# An antibody Fv against a DNA-binding protein

The target is a DNA-binding protein, or possibly one domain of it.

Target sequence: MAETPDVRPVGDLPNEIGKTAARELSVHGITSLEQVARHSRKELLAIHGVGPKAVTILGEALAAQGLDYTGP

Its site is built from helices and adjoining loops, where small nonpolar residues and histidines lie among charged side chains. The binder is an antibody Fv with chains VH and VL. Residues are numbered sequentially along each chain, not by an antibody convention.

Starting design: VH: EVQLVQSGAEVKKPGESLKISCKGSGYTFTSYNLGWVRQMPGKGLEWMGIIVPFDSYTRYSPSFQGQVTISADKSISTAYLQWSSLKASDTAMYYCARVALERIILWFDIWGQGTMVTVSS VL: DIQMTQSPSTLSASVGDRVTITCRASQSIGNSLAWYQQRPGKAPKLLIYKASTLQSGVPSRFSGSGSGTEFTLTISSLQPDDFATYYCQHFDFYNVLFTFGQGTKVEIK

Co-folded model of the target and the binder:
């Protein structure tokens, strides 16, 4: 099985997370909910500019698509 | 076939400005971040910064913050590296490279051919 | 900051030799390491990512191993095209920093 780099649709993240959180996620390579789902809550919270509110909003968006974080 | 094609070699004098380009093709340009890497003659690779082409947000290596400007024009799938006032010490090969990732692990999967910049009196 | 130190800096070898290059991180980096080949006058080319995963199209004589602080790139039987400089690279996810080792030049003996 070949491993390929993540393919990420740009602009997939909810606007409600705010500009700072979106920019910090994007510079870390996280631009889609599919990519968000590959992380734990803790991993995202450790990113400067990504706070509990953003992580909660992302969690709700994940759930709406049948996805979830990999862990707390 | 994913490619990054860079602009041609430049010969400049100290104090001149310069903007070099890196055009992506064969993939969705806005789906991947791009990095710039410097290689001084006979030396190793140095990361300069990355850009998010979607919104042009950039992050610079501390060593290069304030020394260069990284930008992109996503409508033509092109990233840029520019100097407002070149120094002789800017003489180097400059590469753009596409950022690939898996979770928290990031690497450069596709590289441009390089742009040689020579700055001399 | 995490430093990446390669050894040796230069190595002389013959076609057919088994070549081993080491990259050492100043602190544990898990498997967050890539290897690149740069032939003279050419751009770098990705060989290995995630310490041991071979990039598509890279010959199987290349392999990577290691985790934590010590990593190796092995060329099982050196070919003429393999005379090049090899770089390891780490990405510090939380600080958004890419760091390259200083390179290992593989020369014809």
């Amino acid at each position: 099985m070949a491993e390929t780099p993540d393919v990420r649709p740009v602009g997939d993240l909810p606007n409600e997370i705010g500009k700072t959180a979106a920019r910090e996620l994007s510079v870390h390579g996280i631009t889609s909910l599919e990519q968000v789902a590959r992380h734990s809550r803790k991993e995202l919270l450790a990113i400067h500019g990504v706070g509990p509110k953003a992580v909660t909003i992302l969690g709700e968006a994940l759930a709406a698509q049948g996805l979830d974080y990999t862990g707390p | 076939e994913v490619q990054l094609v860079q602009s041609g070699a430049e010969v400049k004098k100290p104090g001149e400005s310069l903007k070099i380009s890196c055009k992506g093709s064969g993939y969705t340009f806005t789906s991947y971040n791009l990095g710039w890497v410097r290689q001084m003659p006979g030396k190793g690779l140095e990361w300069m910064g990355i850009i998010v082409p979607f919104d042009s947000y950039t992050r610079y290596s501390p060593s290069f913050q304030g020394q260069v400007t990284i930008s992109a024009d996503k409508s033509i799938s092109t990233a840029y590296l520019q100097w407002s006032s070149l120094k002789a010490s800017d003489t180097a090969m400059y590469y753009c490279a596409r950022v690939a990732l898996e979770r928290i692990i990031l690497w450069f999967d596709i590289w441009g051919q390089g742009t040689m910049v020579t700055v001399s009196s | 900051d995490i430093q990446m130190t390669q050894s040796p800096s230069t190595l002389s070898a013959s076609v057919g030799d088994r070549v081993t290059i080491t990259c050492r991180a100043s602190q544990s980096i898990g498997n967050s390491l890539a290897w690149y080949q740069q032939r003279p006058g050419k751009a770098p080319k990705l060989l290995i990512y995630k310490a041991s995963t071979l990039q598509s199209g890279v010959p199987s004589r290349f392999s990577g191993s290691g985790s934590g602080t010590e990593f190796t790139l092995t060329i099982s039987s050196l070919q003429p095209d393999d005379f090049a400089t090899y770089y390891c690279q780490h990405f510090d996810f939380y600080n958004v920093l890419f760091t390259f080792g200083q390179g290992t030049k593989v020369e014809i003996k």

Every structure and outcome described here comes from computational prediction, and none is measured.

At the start, VH Asn33 hydrogen-bonds to the backbone of target Ser26. VH Ile50, Val52, Tyr57 and Arg59 surround target Val27, and the latter two also make polar contacts with target Glu24. VH Arg103 pairs with target Glu43, while VL Phe93 and Val96 meet target His28. Each design is built on and compared with the baseline, the best design so far.

## VH Ser31Tyr/Arg103Trp

For the VH Ser31Tyr/Arg103Trp variant, the predicted verdict is an impaired binder. In CDR-H3, VH Arg103 lies against target Arg38 and His39 and forms a salt bridge with target Glu43. Tryptophan keeps these neighbours and hydrogen-bonds to the glutamate, but carries no charge.

In CDR-H1, VH position 31 trades a faint touch on target Val10 for packing against target Pro9, and elsewhere VL Tyr94 reaches target Ile47. The added packing probably fails to repay the lost charge pair, although the two changes are not separated. Neither is kept.

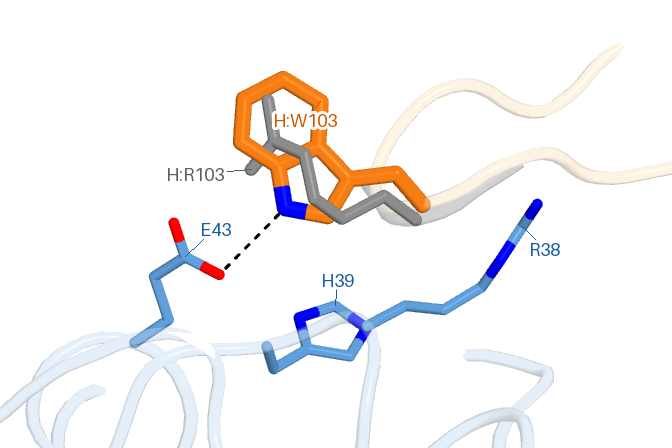
VH Arg103Trp beside target Arg38, His39 and Glu43, with the old side chain gray, the new one orange and the target's residues blue. Only one of the repeated predictions is pictured each time, with dashes for its possible hydrogen bonds; the text follows the consensus of the predictions, so the two can differ.

## VL Tyr49Val

Computed binding for VL Tyr49Val is essentially unaltered. Neither the aromatic ring nor the smaller valine makes a lasting contact with the target from this framework position, which likely explains the indifference. The baseline keeps its tyrosine.

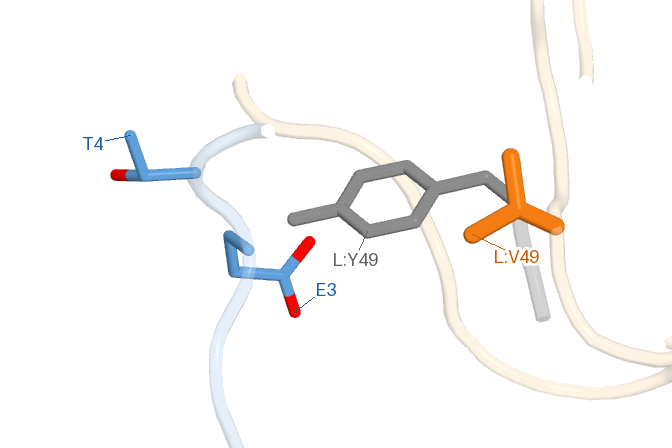
VL Tyr49Val, shown with target Glu3 and Thr4.

## VH Phe54Ile/Glu102Asp with VL Thr53Ile

In the variant combining VH Phe54Ile/Glu102Asp with VL Thr53Ile, the predicted hold on the target is about the same. VH Phe54 in CDR-H2 rests on target Val10, whereas isoleucine only grazes target Val10 and Gly11. The other changed residues, in CDR-H3 and CDR-L2, engage the target neither before nor after.

The pose shifts, VH Tyr57 loses its hydrogen bond to target Glu24, and VL Phe93 leaves target His39. The contacts do not explain why these losses cost so little. The baseline stands.

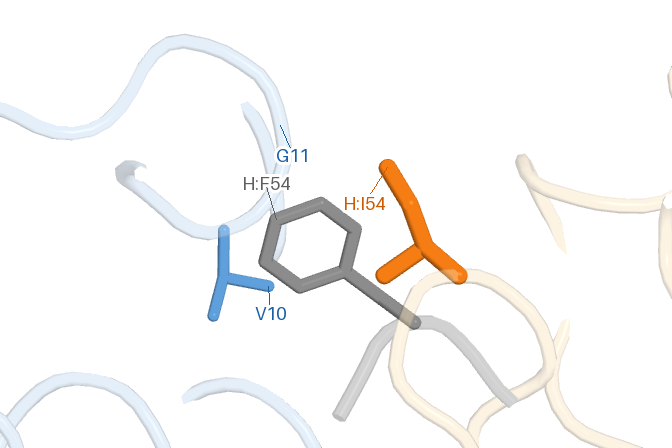
VH Phe54Ile, shown with target Val10 and Gly11.

## VH Thr30Gly

The VH Thr30Gly variant is modelled to bind about as tightly as the baseline. This CDR-H1 threonine merely brushes target Val10, and glycine gives up that touch. So marginal a contact seems to contribute little. The change is not adopted.

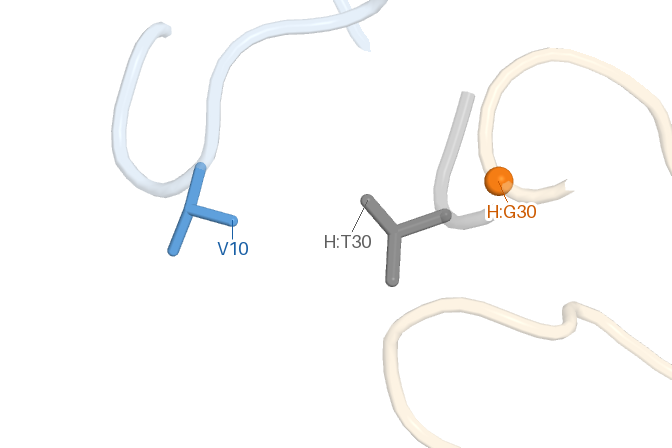
VH Thr30Gly, shown with target Val10.

## VH Thr30Tyr/Asn33Glu with VL Lys50Tyr

The predicted effect of VH Thr30Tyr/Asn33Glu with VL Lys50Tyr is strongly negative. No reliable arrangement of the complex emerges, so the new contacts are unknown.

In the baseline, VH Thr30 is marginal and VL Lys50, in CDR-L2, has no regular partner, but VH Asn33 bonds to the backbone of target Ser26. Glutamate cannot donate a hydrogen bond as an amide does, and its charge is costly to bury. It is a plausible cause, though either tyrosine could contribute. All three changes are discarded.

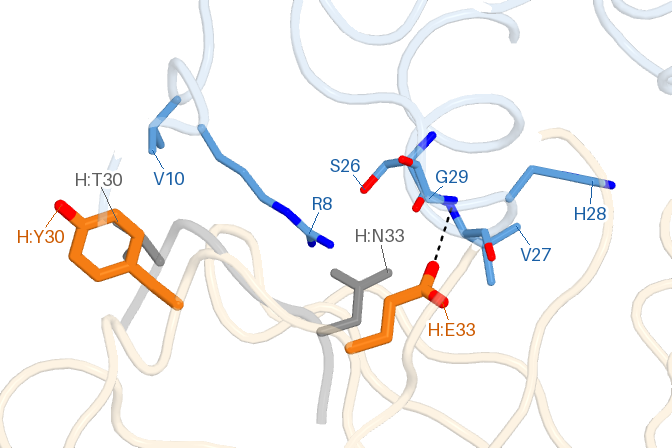
VH Asn33Glu and Thr30Tyr, shown with target Arg8, Val10 and Ser26 through Gly29.

## VH Ala100Tyr/Asp109Tyr

The computed verdict on VH Ala100Tyr/Asp109Tyr is a poorer binder. Neither CDR-H3 position holds the target before or after, yet contacts move elsewhere. VH Ile50 leaves target Val27 and VL Phe93 leaves target His39, while VL Tyr94 gains target Ile47. The bulky rings may reshape the loop or its seating against VL, disturbing the interface indirectly. The baseline is retained.

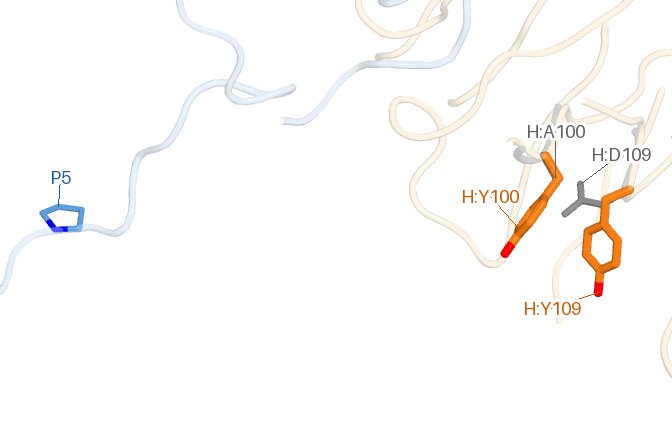
VH Ala100Tyr/Asp109Tyr, shown with target Pro5.

## VH Tyr57His with VL Tyr94Phe

Computation gives roughly unaltered binding for VH Tyr57His with VL Tyr94Phe. In CDR-H2, VH Tyr57 lies across target Arg23 and Val27 and hydrogen-bonds to target Glu24. Histidine keeps only the arginine contact and bonds instead to target Ser26, as does VH Asp55 in the shifted pose.

In CDR-L3, VL Phe94 retains the tyrosine's contact with target Ala46 and adds target Glu43. Gains and losses appear to balance, and neither change is carried forward.

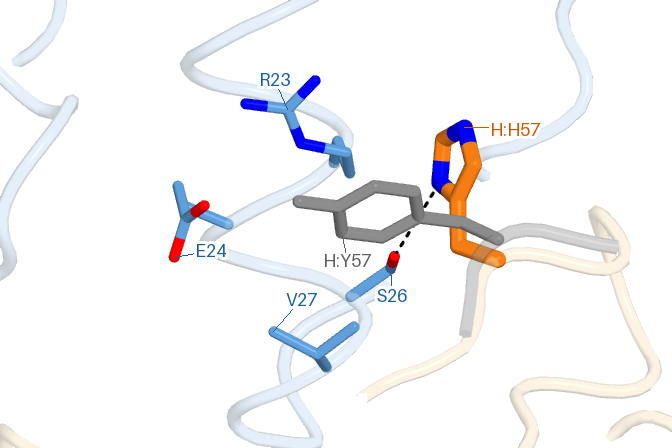
VH Tyr57His, shown with target Arg23, Glu24, Ser26 and Val27.

## VH Leu101Val

In the VH Leu101Val variant, the binder's predicted hold is stronger. The CDR-H3 leucine presses against target Gly29, while the shorter valine only skims target His28 and Gly29. Added contact therefore does not explain the gain. Valine branches close to the backbone and may steady the loop, or it may simply fit more easily. This design becomes the baseline.

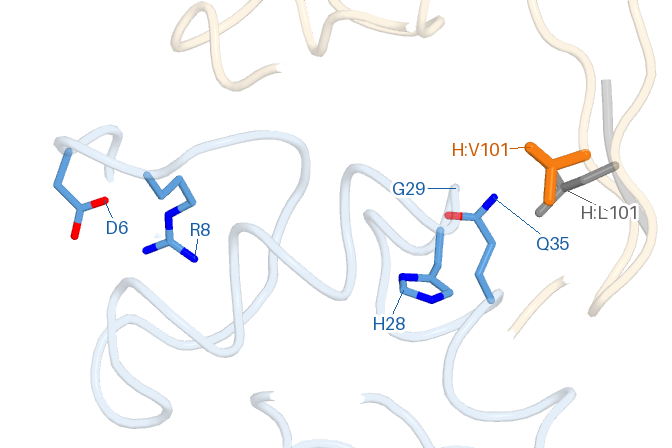
VH Leu101Val, shown with target Asp6, Arg8, His28, Gly29 and Gln35.

## VH Asn33Tyr/Tyr57Val/Ile104Gly

The complex with VH Asn33Tyr/Tyr57Val/Ile104Gly is predicted to be far less tight than the baseline's. VH Tyr33 still bonds to the backbone of target Ser26 and adds packing against target Ser26 and Gly29. VH Val57 stays on target Arg23 and Val27 but has no hydroxyl to offer target Glu24. VH Gly104 in CDR-H3, like the isoleucine before it, scarcely meets target His39.

The pose shifts, separating VH Ile50 from target Val27, VH Val52 from target Ser26, and VH Arg103 from target His39. A wedging ring, a lost hydrogen bond and a more flexible loop could each play a part. None of the changes is kept.

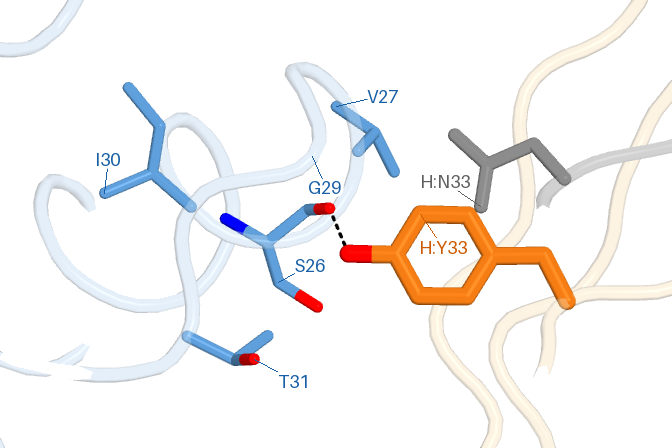
VH Asn33Tyr, shown with target Ser26, Val27, Gly29, Ile30 and Thr31.

## VH Phe54Gln/Val101Gly

The effect of VH Phe54Gln/Val101Gly on computed binding is negative. Glutamine gives up the ring's contact with target Val10, and glycine removes valine's light touch on target His28 and Gly29. Lost nonpolar contact or a looser CDR-H3 could be responsible, and this design cannot distinguish them. The baseline remains the VH Leu101Val design.

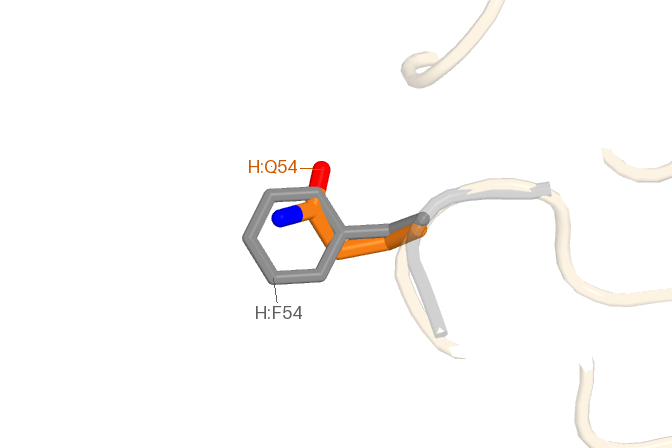
VH Phe54Gln, with the old binder laid onto the new pose and no target residue near enough to draw.

## VH Asn33Phe/Val52Glu

For VH Asn33Phe/Val52Glu, the prediction is a severely impaired binder. The antibody cannot be placed on the target with confidence, so only the old contacts offer clues. Phenylalanine's side chain cannot replace the hydrogen bond to target Ser26, and glutamate puts a charge where VH Val52 nestles against target Ser26 and Val27. Either could disrupt this close-fitting patch, and both are dropped.

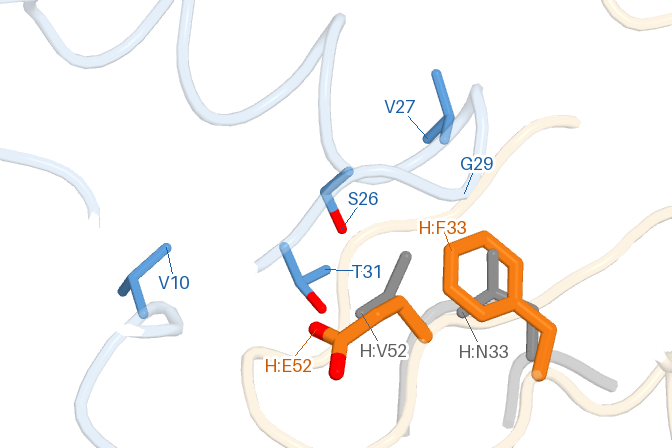
VH Asn33Phe/Val52Glu, shown with target Val10, Ser26, Val27, Gly29 and Thr31.

## VH Glu102Asp/Ile104Leu

Tighter binding is computed for VH Glu102Asp/Ile104Leu. VH Glu102 has no consistent partner, but the shorter aspartate forms a salt bridge with target Arg38. VH Leu104 settles against target His39, which isoleucine only grazes. Between them, VH Arg103 releases that histidine and bonds to the backbone of target Arg38. VL Tyr94 gains a hydrogen bond to the backbone of target Glu43 and packing against target Ile47.

The same aspartate makes no salt bridge in the earlier design with VH Phe54Ile, so its reach probably depends on neighbouring loop residues. Both changes enter the baseline.

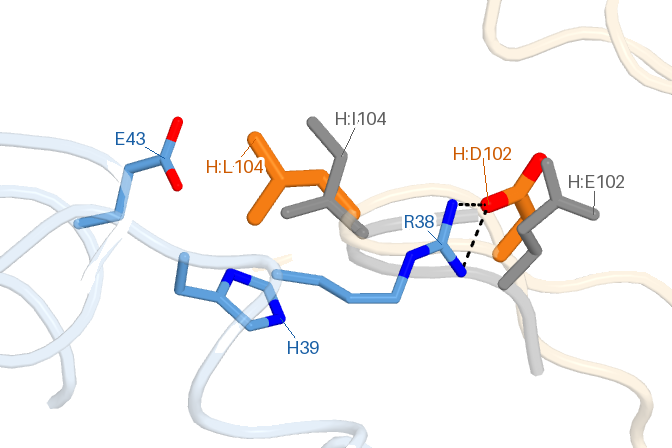
VH Glu102Asp/Ile104Leu, shown with target Arg38, His39 and Glu43.

## VH Ile50Leu/Asp102Trp with VL Phe93Asn

With VH Ile50Leu/Asp102Trp and VL Phe93Asn, the modelled hold is far weaker. VH Leu50 meets target Val27 more fully than isoleucine does, but VH Trp102 forfeits the salt bridge to target Arg38 and finds no substitute. In CDR-L3, VL Asn93 preserves the packing and backbone hydrogen bond with target His28 but lacks the ring's reach to target Ile47.

A baseline salt bridge between VH Asp55 and target Arg23 also disappears, along with VH Arg103's packing against target Arg38 and VL Tyr94's bond to target Glu43. New contacts from VH Asn33 and Leu104 apparently cannot offset the lost charge pairs and aromatic packing. The changes are discarded.

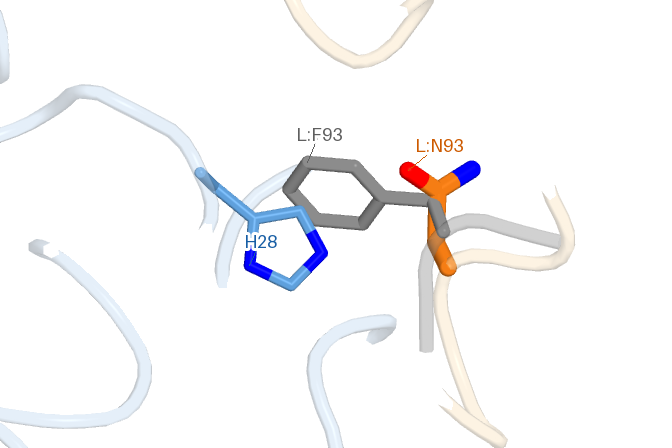
VL Phe93Asn beside target His28, with the old binder laid onto the new pose.

## VH Phe54Gln/Val101Ile/Asp102Pro

The VH Phe54Gln/Val101Ile/Asp102Pro variant is expected to bind far less tightly than the baseline. The replaced residues contact target Val10, Gly29 and Arg38 respectively, but the new complex is too uncertain to read. Proline removes the acidic partner of the arginine and constrains the CDR-H3 backbone, making it a reasonable but unproven suspect. The baseline is unchanged.

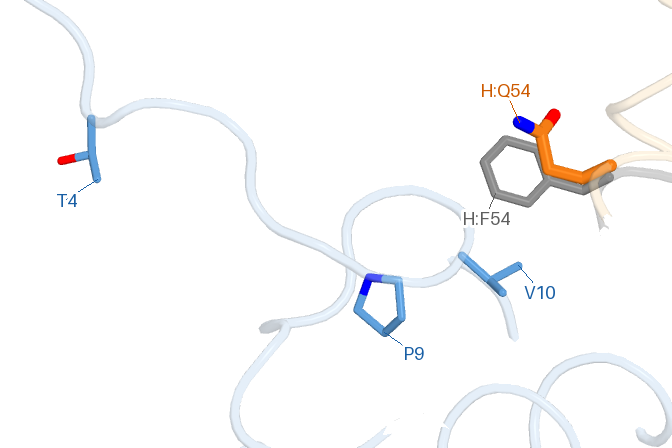
VH Phe54Gln, shown with target Thr4, Pro9 and Val10.

## VH Phe54Gln/Val101Phe/Leu106Ala

The predicted effect of VH Phe54Gln/Val101Phe/Leu106Ala is positive. In this baseline VH Val101 rests on target Gly29, and phenylalanine extends that coverage to target His28. VH Ala106 gives up leucine's faint contact with the same histidine, perhaps making room in CDR-H3 for the ring.

VH Gln54 again leaves target Val10, VH Asp55 loses its salt bridge to target Arg23, and VH Leu104 leaves target His39. A flat ring suits a surface formed by histidine and glycine and may outweigh these losses, though no change is isolated. All three are kept.

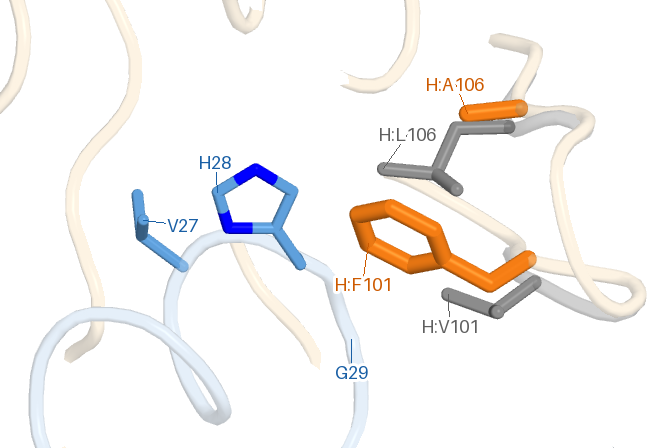
VH Val101Phe/Leu106Ala, shown with target Val27, His28 and Gly29.

## The resulting antibody

The best design overall carries VH Phe54Gln/Leu101Phe/Glu102Asp/Ile104Leu/Leu106Ala, with VL unchanged. It is predicted to bind far better than the starting design, and its interface is modelled with confidence.

Final design: VH: EVQLVQSGAEVKKPGESLKISCKGSGYTFTSYNLGWVRQMPGKGLEWMGIIVPQDSYTRYSPSFQGQVTISADKSISTAYLQWSSLKASDTAMYYCARVAFDRLIAWFDIWGQGTMVTVSS VL: DIQMTQSPSTLSASVGDRVTITCRASQSIGNSLAWYQQRPGKAPKLLIYKASTLQSGVPSRFSGSGSGTEFTLTISSLQPDDFATYYCQHFDFYNVLFTFGQGTKVEIK

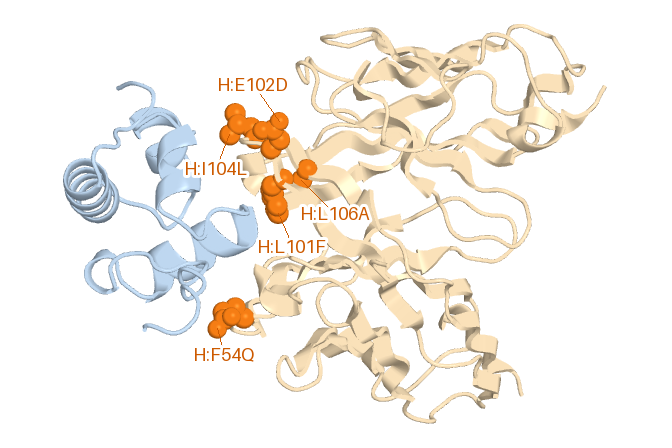
The whole final complex, with the target pale blue, the binder pale orange and side chains that differ from the start as orange spheres.

## What this target wants from a binder

Around target Val27, the predictions favor close nonpolar packing edged with polar bonds. VH Val52, Tyr57 and Arg59 and VL Val96 supply the packing, the tyrosine and arginine also hold target Glu24, and the compact amide of VH Asn33 meets the backbone of target Ser26. At target His28 they favor aromatic rings at VL 93 and VH 101, the latter accompanied by alanine at VH 106. Size alone is no guide at VH 101, since valine also outperforms leucine.

Across target Arg38 and Glu43, they favor complementary charges in VH Asp102 and Arg103, with leucine at VH 104 and an aromatic VL 94 over target Ala46. Contact with target Val10 appears dispensable.

The predictions argue against bulky or acidic residues at VH 33, an acid at VH 52, loss of either CDR-H3 salt bridge, loss of the VL 93 ring, and paired tyrosines at VH 100 and 109. Each of these warnings rests on designs with several changes, so the blame on any one residue remains an inference.